Side-chain changes in an antibody Fv modelled against a bAvd-like domain-containing protein

The starting design is an antibody Fv whose heavy chain (HC) and light chain (LC) sit against a largely helical surface of a bAvd-like domain-containing protein from Eubacteriales. All structures and outcomes here are computed predictions about the interface, and none has been tested by experiment.

Target sequence: MQQEKFKVIGYIRNLINNVDKNLENFPKKDIEIKNRIRNSSYDLLELAYEANTTEDDGIKISIINKCIAKAKIIDFLVNLSYEKQIINNKRYIKFGESIDEIIKYLVGWKKSIKNQ

Starting design: VH: QVQLVQSGAEVKKPGSSVKVSCKASGGIFSYFTISWVRQAPGQGLEWMGWIKPSDGTTNYAQKFQGRVIITADESSNTAYMELNSLKSEDTAVYYCAKRIAIRKTSDGSTISVALGIWGQGTMVTVSS VL: DIVLTQTPLSLPVSLGDQASISCRSSQSPVDDDGFILRHWYLQKPGQSPKLLIYKVSNRFSGVPDRFSGSGSGTDFTLKISRVEAEDLGVYFCSQLYDDSISTFGAGTKLELK

Predicted starting complex, target first:
């Protein structure tokens, strides 16, 4: 289904934009967490484009699994940032919801390929 | 799991001060946000303020600004609320409460925060 | 200064009745970027408050499905489809803000007729 891949790429691009705008003011000692969130969000988009341009279904599914793993690392780092009180309630909830949506559509994309 | 245990009941005279303790077990105390909430007899809940134990940052309700001092001791995992210049209307049960994160795991997308862990309460009675 | 107004303040019921409790915020959100979480707590006699419903409509862990929440804008409502004895106590609506300031309604005492 093209709908899942269009939505997931859009959600990932929105995540990157929100990371750029809304993950600010990290303490110097914790700056690596911010850098890893940002870089992992770039990697996630790159992997999603790679999956979209791959024709072999087995390889495509393997790349989508890497997308899911990358989204889970971003989720962990956001949770760590909240536990350390670096990000506020709004940021925690909005990023968490964004990441959960991305994973939902990645799983849906993978399932649509397997059902072919 | 995280538990909050408060100090025992106190009887105080008007004009004095009270300091209530809230000892945490479980979790990483430095990462907590601990709120203090009071309840006068037969009345509702009234938020007083919170503390971040990691750096001692506080936020006080305007009503209590200047009378309340909230502190934390990381070495004992204990938060304290001190209320000065006590009046009879300060007679209440005083609660500490921890902010929690909530993720809805069954359906996946609902994320929230709330005051989800509460101490047992400390009765403070102010009488002449 | 945002005030939460609960109605009714006292709600006498018979067991098995449906119960409905309303909460209204005194002010609309200051702007569209405002962040406000709306919760319900139950305080049973002699106990601390316990989280019941979070984010308007979501039941907290262990809360029976006879409890439901709804609402939009400044108004939100708690309903109990069939009141049981263990449901008796005082219900508080609450708002939790981005900076973790909390506000509470005055409470609604659910009690037997």
């Amino acid at each position: 289904m093209q709908q899942e891949k269009f939505k997931v790429i859009g959600y990932i691009r929105n995540l990157i934009n929100n990371v750029d705008k809304n993950l600010e003011n990290f303490p110097k000692k914790d700056i690596e967490i911010k850098n890893r969130i940002r870089n992992s969000s770039y990697d996630l988009l790159e992997l999603a484009y790679e999956a979209n341009t791959t024709e072999d279904d087995g390889i495509k599914i393997s790349i989508i699994n890497k997308c899911i793993a990358k989204a889970k690392i971003i989720d962990f780092l956001v949770n760590l940032s909240y536990e350390k009180q670096i990000i506020n309630n709004k940021r925690y909830i909005k990023f968490g919801e964004s990441i959960d949506e991305i994973i939902k559509y990645l799983v849906g994309w993978k399932k649509s390929i397997k059902n072919q | 799991q995280v538990q909050l245990v408060q100090s025992g009941a106190e009887v105080k005279k008007p004009g004095s001060s009270v300091k209530v303790s809230c000892k945490a077990s479980g979790g990483i105390f430095s990462y907590f946000t601990i709120s203090w909430v009071r309840q006068a007899p037969g009345q509702g809940l009234e938020w007083m303020g919170w503390i971040k134990p990691s750096d001692g940052t506080t936020n006080y309700a305007q009503k209590f600004q200047g009378r309340v001092i909230i502190t934390a001791d990381e070495s004992s995992n204990t938060a304290y609320m001190e209320l000065n210049s006590l009046k009879s209307e300060d007679t209440a049960v005083y609660y500490c409460a921890k902010r929690i994160a909530i993720r809805k795991t069954s359906d996946g997308s609902t994320i929230s925060v709330a005051l989800g862990i509460w101490g047992q309460g400390t009765m403070v009675t102010v009488s002449s | 200064d945002i005030v939460l107004t609960q109605t009714p303040l006292s709600l006498p019921v018979s067991l098995g009745d449906q119960a409905s409790i309303s909460c209204r915020s005194s002010q609309s959100p200051v702007d569209d970027d405002g962040f406000i979480l709306r919760h319900w707590y139950l305080q049973k006699p002699g106990q601390s408050p316990k989280l019941l419903i979070y984010k308007v409509s979501n039941r907290f862990s262990g809360v029976p499905d006879r409890f439901s929440g709804s609402g939009s804008g400044t108004d939100f409502t708690l309903k109990i489809s069939r009141v049981e004895a263990e449901d008796l106590g005082v219900y508080f609506c609450s708002q939790l803000y981005d900076d973790s300031i909390s506000t509470f309604g005055a409470g609604t005492k659910l009690e037997l007729k």

Numbering is sequential along each chain, not by an antibody scheme. Binder residues carry HC or LC, and residues without a prefix belong to the target.

CDR-H3 lays HC Ala101, HC Ile111 and HC Val113 across a patch formed by Tyr82, Tyr92 and Ile93, which LC Phe35 and LC Leu37 also reach. HC Arg103 forms salt bridges with Asp75 and Asp100, as LC Lys55 does with Glu97. CDR-H1 hydrogen-bonds to Gln85, and CDR-L3 to Asn89. This design is the first lead, and each round modifies the current lead.

1. The opening round combines HC Ser109Arg, HC Ser112Gly, LC Phe35Leu and LC Ser100Arg. Both HC serines only graze the target, while LC Phe35 rests against Asn89, Lys90 and Ile93, and LC Ser100 hydrogen-bonds to Asn89. The set is predicted to be damaging. Leucine keeps the phenylalanine's partners, but neither arginine finds a lasting contact. Lost bonds to Asn89 and the broken bridge between HC Arg103 and Asp100 may account for the decline.

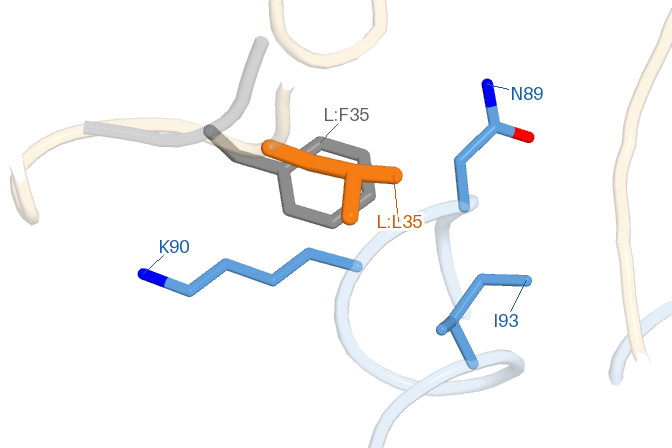
LC Phe35Leu is shown beside Asn89, Lys90 and Ile93, with the old side chain gray, the new one orange and target residues blue. Each close-up shows one of several predicted models, with close polar atoms joined by dashes; the discussion ignores those that don't recur across predictions.

2. HC Ser30Thr alters a residue at the fringe of Gln85, and LC Ser100Phe replaces a hydrogen-bond partner of Asn89. Together they are predicted to be damaging. Threonine stays peripheral, while phenylalanine lies against Asn89, which also loses its bond from HC Arg99. A ring is probably a poor substitute for polar partners at this amide.

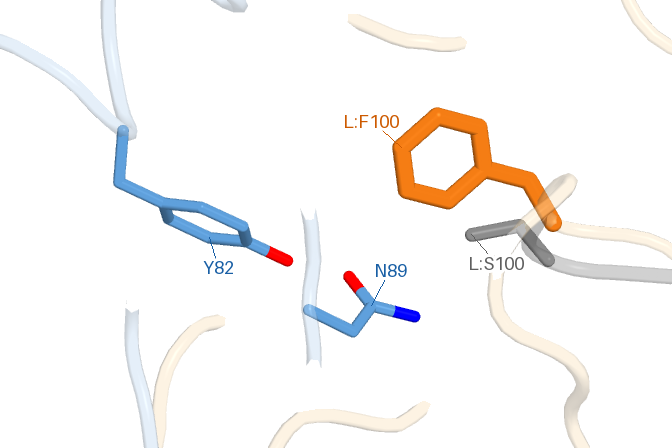
LC Ser100Phe is shown with Tyr82 and Asn89.

3. LC Tyr97Ser and LC Ser100Asn change two residues that hydrogen-bond to Asn89, the former through its backbone. The pair is predicted to be tolerated, with no clear gain, so the current lead stays. Both bonds persist, plausibly because a backbone bond needs no particular side chain and asparagine can stand in for serine as a polar partner.

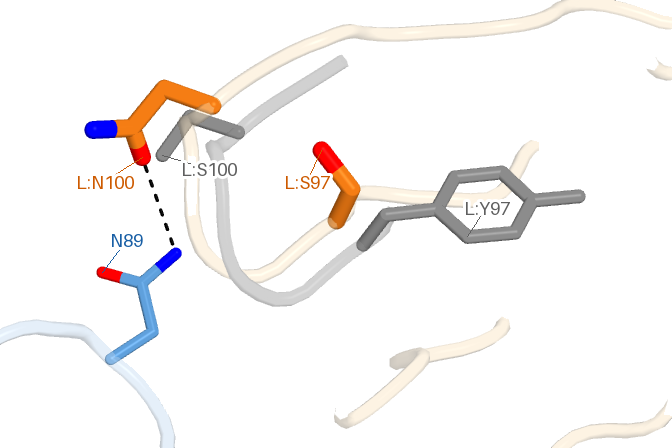
LC Ser100Asn and LC Tyr97Ser appear beside Asn89.

4. HC Arg99Ser comes with HC Ser112His. The arginine bonds to Tyr82 and Asn89, whereas the original serine just brushes Tyr92 and Ile93. This round is predicted to be severely damaging. The variant cannot be placed reliably on the target, so no contacts are available to explain the result or to separate the changes.

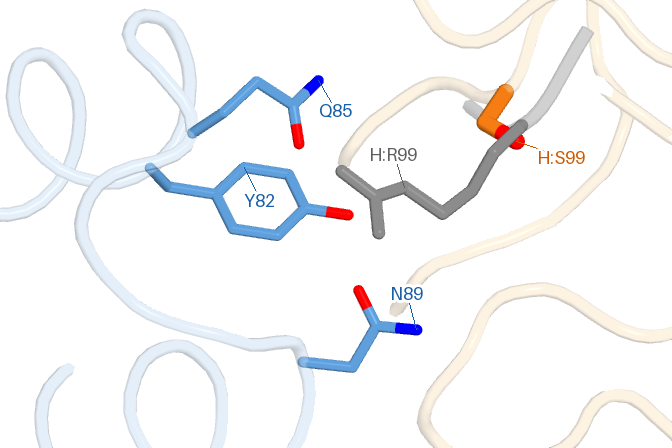
HC Arg99Ser is drawn with Tyr82, Gln85 and Asn89.

5. HC Ala101Arg lengthens a small residue resting on Tyr92, and LC Ser102Glu alters one with no lasting target contact. The combination is predicted to be advantageous and becomes the current lead. Arginine lies along Tyr82 and Tyr92, hydrogen-bonds to Asn79 and forms a salt bridge with Glu83, although HC Arg99 lets go of Tyr82. The glutamate remains out of contact. Arginine is thus the likelier contributor, its long chain suiting the rings and its charged tip the acid beyond.

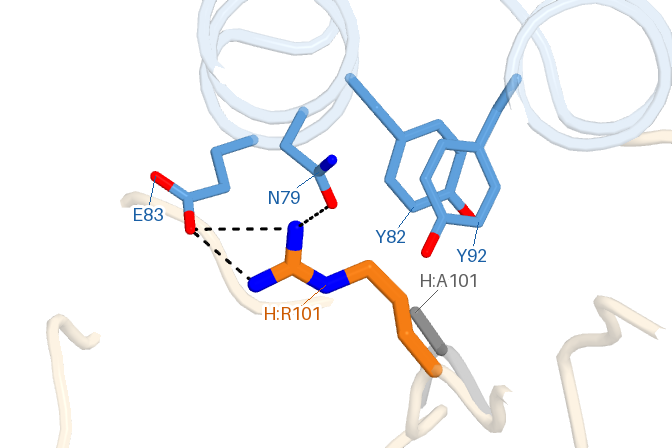
HC Ala101Arg is shown among Asn79, Tyr82, Glu83 and Tyr92.

6. HC Ser109Asp is paired with HC Val113Trp. In the current lead the serine touches Glu97 and hydrogen-bonds to Asp100, and the valine sits against Tyr82, Asn89 and Tyr92. The predicted effect is strongly damaging. No dependable binding geometry emerges. Repulsion between acids and crowding by the large indole are both possible causes.

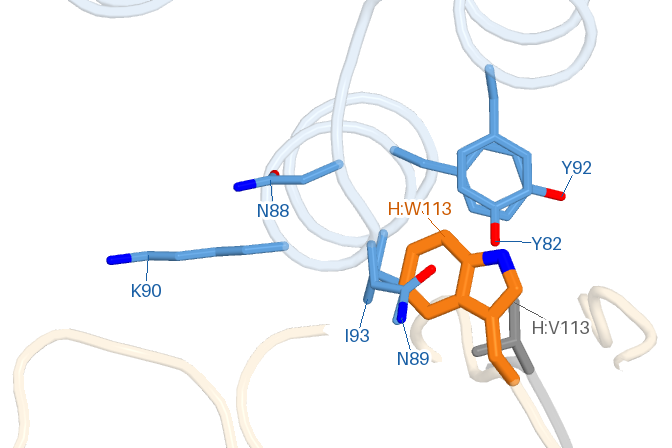
HC Val113Trp is laid onto the earlier design's pose, near Tyr82, Asn89, Tyr92 and Ile93.

7. HC Thr33Arg and HC Ser109Val replace, respectively, a glancing contact with Gln85 and the serine bonded to Asp100. These changes are predicted to be damaging. Arginine gains a hydrogen bond to Gln85, while valine touches Glu97, Asp100 and Glu101 without bonding to them. With one bond traded for another, the contacts do not clearly explain the loss.

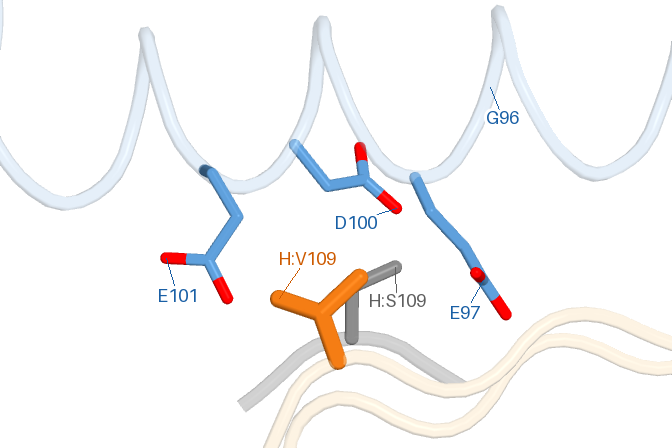
HC Ser109Val appears with Gly96, Glu97, Asp100 and Glu101.

8. This round makes HC Tyr31Phe, HC Arg99Leu, HC Arg101Ala and LC Asp99Ser. The tyrosine contacts Glu83, Lys84 and Gln85, HC Arg101 reaches Asn79 and Glu83 across the target's tyrosines, and HC Arg99 and LC Asp99 both bond to Asn89. The result is predicted to be damaging. Phenylalanine preserves the old contacts, but alanine retains only Tyr92, leucine hardly reaches the target and serine disengages. The missing polar interactions probably matter, though no single change can be blamed.

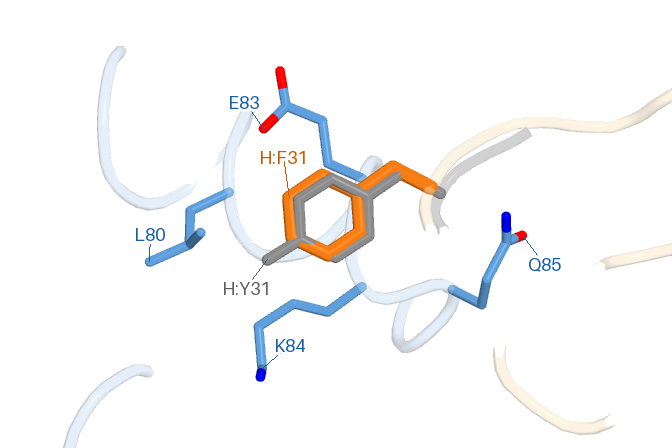
HC Tyr31Phe is shown beside Leu80, Glu83, Lys84 and Gln85.

9. HC Thr33Asp and LC Leu37Asp put acids in place of a threonine skimming Gln85 and a leucine resting on Ile93. They are predicted to be highly damaging. Neither aspartate makes more than a faint contact, and the bridge between LC Lys55 and Glu97 disappears. A carboxylate is probably ill suited to covering a hydrophobic residue so near an acidic one.

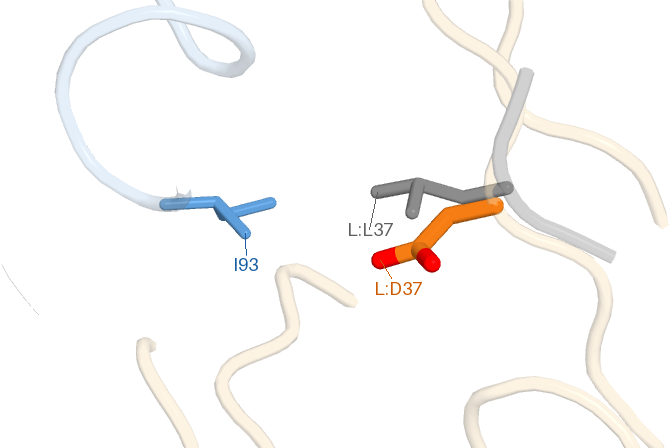
LC Leu37Asp is drawn next to Ile93.

10. HC Ser109Pro, HC Leu115Trp, LC Gly34Asp and LC Asp98Glu enter together. Beforehand, the serine bonds to Asp100, the leucine has no stable target contact, the glycine grazes Lys90, and the aspartate bonds to Asn88, Asn89 and Lys90. Predicted to be advantageous, all four pass into the current lead. Proline sits against Asp100 and Glu101, and the other three make no persistent contact, while LC Asp99 picks up a bond to the Lys90 backbone. Proline may help by stiffening CDR-H3, but its effect is not isolated.

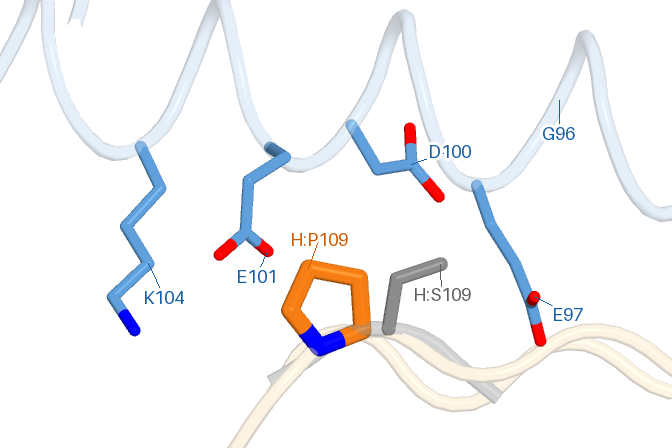
HC Ser109Pro is shown with Gly96, Glu97, Asp100, Glu101 and Lys104.

11. HC Arg101Tyr replaces the residue spanning Asn79, Tyr82 and Tyr92, and HC Pro109Leu the one against Asp100 and Glu101. The pair is predicted to be severely damaging. Both newcomers keep the packing partners, but the hydrogen bond to Asn79 is gone. Losing positive charge near Glu83, or proline's backbone restraint, could add to the cost.

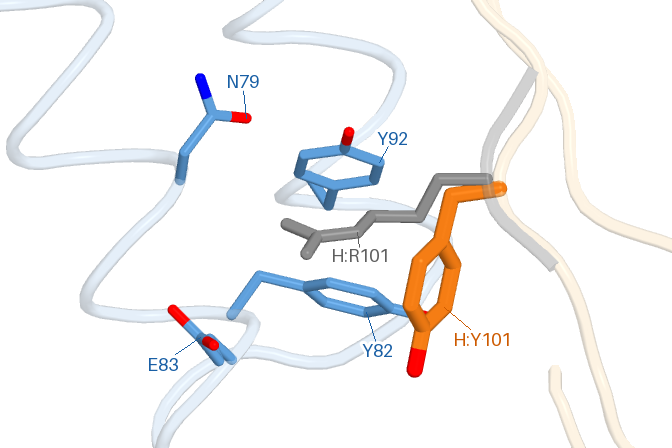
HC Arg101Tyr appears among Asn79, Tyr82, Glu83 and Tyr92.

12. HC Arg99Ile accompanies HC Ile111Ser. The arginine now leans on Asn89, and HC Ile111 covers Tyr92, Ile93, Gly96 and Glu97. A strongly damaging effect is predicted. The new isoleucine only skims Tyr82 and the serine only Ile93, while HC Arg103 loses its bridge to Asp100. Serine is probably too small and polar to cover this helix face, though both changes may contribute.

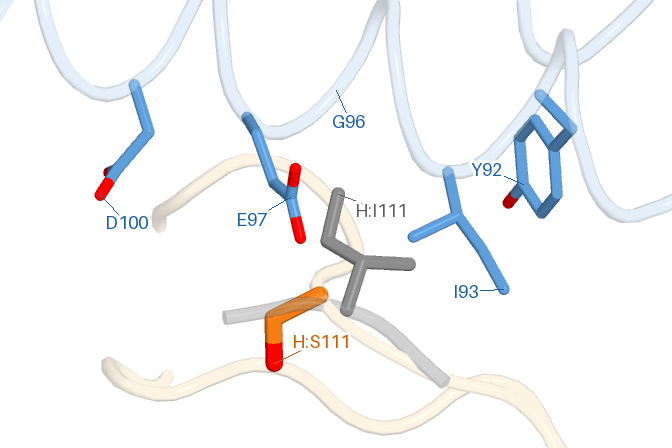
HC Ile111Ser is drawn with Tyr92, Ile93, Gly96, Glu97 and Asp100.

13. HC Arg101Leu and HC Arg103His exchange two arginines, the first bonded to Asn79 and the second paired with Asp75 and Asp100. The exchange is predicted to be very damaging. Leucine still meets Tyr82 and Tyr92 but cannot bond to Asn79, and histidine merely brushes Asn79 and Tyr92. These shorter, largely neutral side chains appear unable to serve the acidic surroundings.

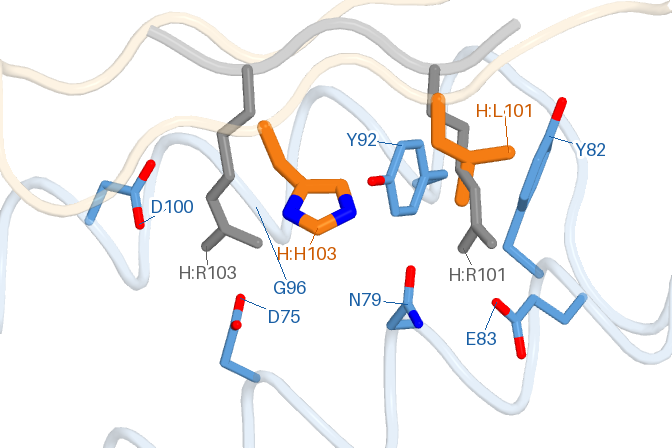
HC Arg101Leu and HC Arg103His are shown with Asp75, Asn79, Tyr82, Glu83, Tyr92 and Asp100.

14. HC Val113His alters a contact with Asn89 and Tyr92, and LC Phe35Asp one with Asn89, Lys90 and Ile93. Jointly they are predicted to be severely damaging. The Fv has no trustworthy placement, so new contacts cannot be read. One possibility is that polar groups fit badly where nonpolar side chains covered the central patch.

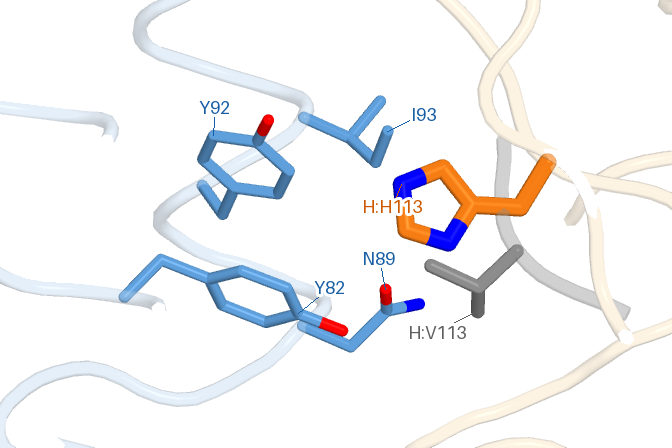
HC Val113His appears beside Tyr82, Asn89, Tyr92 and Ile93.

15. HC Arg99Phe and HC Thr110Phe replace an arginine lying against Asn89 and a threonine in slight contact with Glu97. The round is predicted to be advantageous, and both changes join the current lead. The Fv shifts, with HC Phe110 settling on Tyr92 and HC Phe99 only grazing Tyr82 and Asn89. HC Arg101 moves its hydrogen bond from Asn79 to Tyr92, and HC Lys52 bonds to Gln85 in place of HC Phe32. Aromatic packing is a plausible source of the gain, but it cannot be separated from the wider rearrangement.

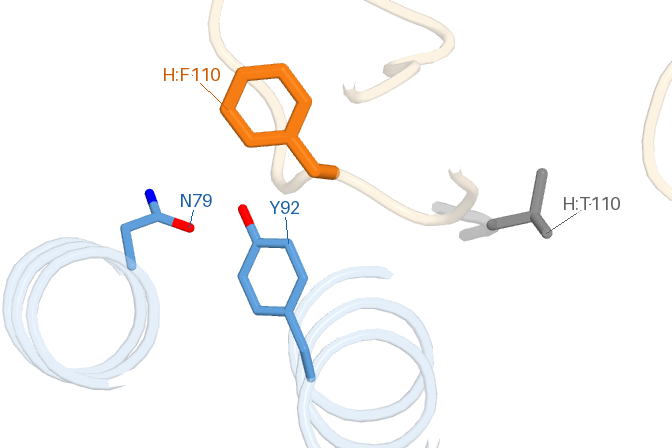
HC Thr110Phe is shown with Asn79 and Tyr92, the old binder laid onto the new pose.

16. HC Pro109Ala is combined with LC Asp34Glu. The proline lies over Gly96, Ile99 and Asp100, and the aspartate scarcely reaches Lys90. The changes are predicted to be strongly damaging. Alanine keeps only Asp100, glutamate has no stable partner, and HC Phe110 leaves Tyr92. This suggests, without proving, that proline holds the loop in a shape that presents the neighbouring ring.

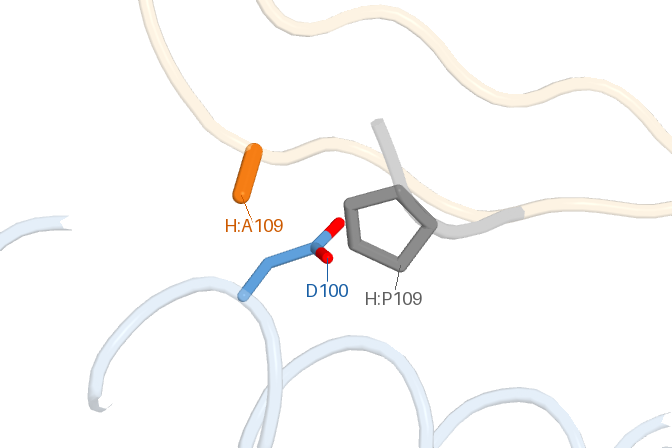
HC Pro109Ala is shown with Asp100, the old binder laid onto the new pose.

The best design overall comes from round 15, and its predicted interface is far better than the starting one and confidently modelled. It carries HC Arg99Phe, HC Ala101Arg, HC Ser109Pro, HC Thr110Phe, HC Leu115Trp, LC Gly34Asp, LC Asp98Glu and LC Ser102Glu.

Final design: VH: QVQLVQSGAEVKKPGSSVKVSCKASGGIFSYFTISWVRQAPGQGLEWMGWIKPSDGTTNYAQKFQGRVIITADESSNTAYMELNSLKSEDTAVYYCAKFIRIRKTSDGPFISVAWGIWGQGTMVTVSS VL: DIVLTQTPLSLPVSLGDQASISCRSSQSPVDDDDFILRHWYLQKPGQSPKLLIYKVSNRFSGVPDRFSGSGSGTDFTLKISRVEAEDLGVYFCSQLYEDSIETFGAGTKLELK

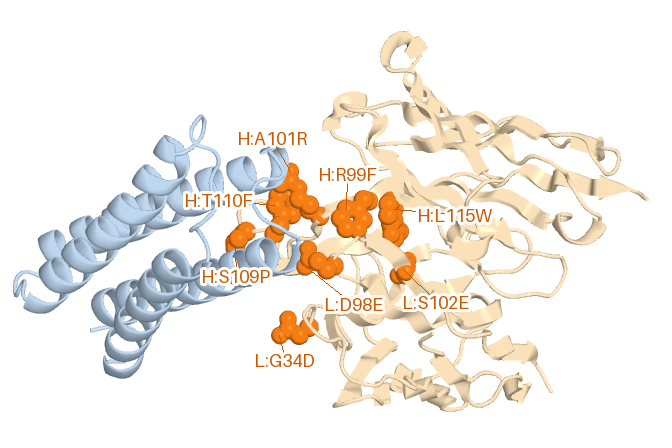
The whole final complex is shown with the target pale blue, the binder pale orange and side chains that differ from the start as orange spheres.

The predictions favor a binder that covers Tyr82, Tyr92 and Ile93 with nonpolar surface and meets the surrounding acids with positive charge. In CDR-H3 this means arginine at HC 101 reaching Glu83, proline at HC 109, an aromatic ring at HC 110, and aliphatic side chains at HC 111 and HC 113. Around these, LC Phe35 covers Ile93, LC Lys55 pairs with Glu97, HC Lys52 bonds to Gln85, and polar residues at LC 98 and LC 100 engage Asn89. Arginine also seems worth keeping at HC 103, although its salt bridges are not among the final contacts.

The predictions disfavor acids at LC 35 and LC 37, bulky rings at HC 113, a small polar residue at HC 111, large side chains at LC 100, and neutral replacements for HC Arg101. Because every round changes several residues at once, each of these preferences is an inference from combinations.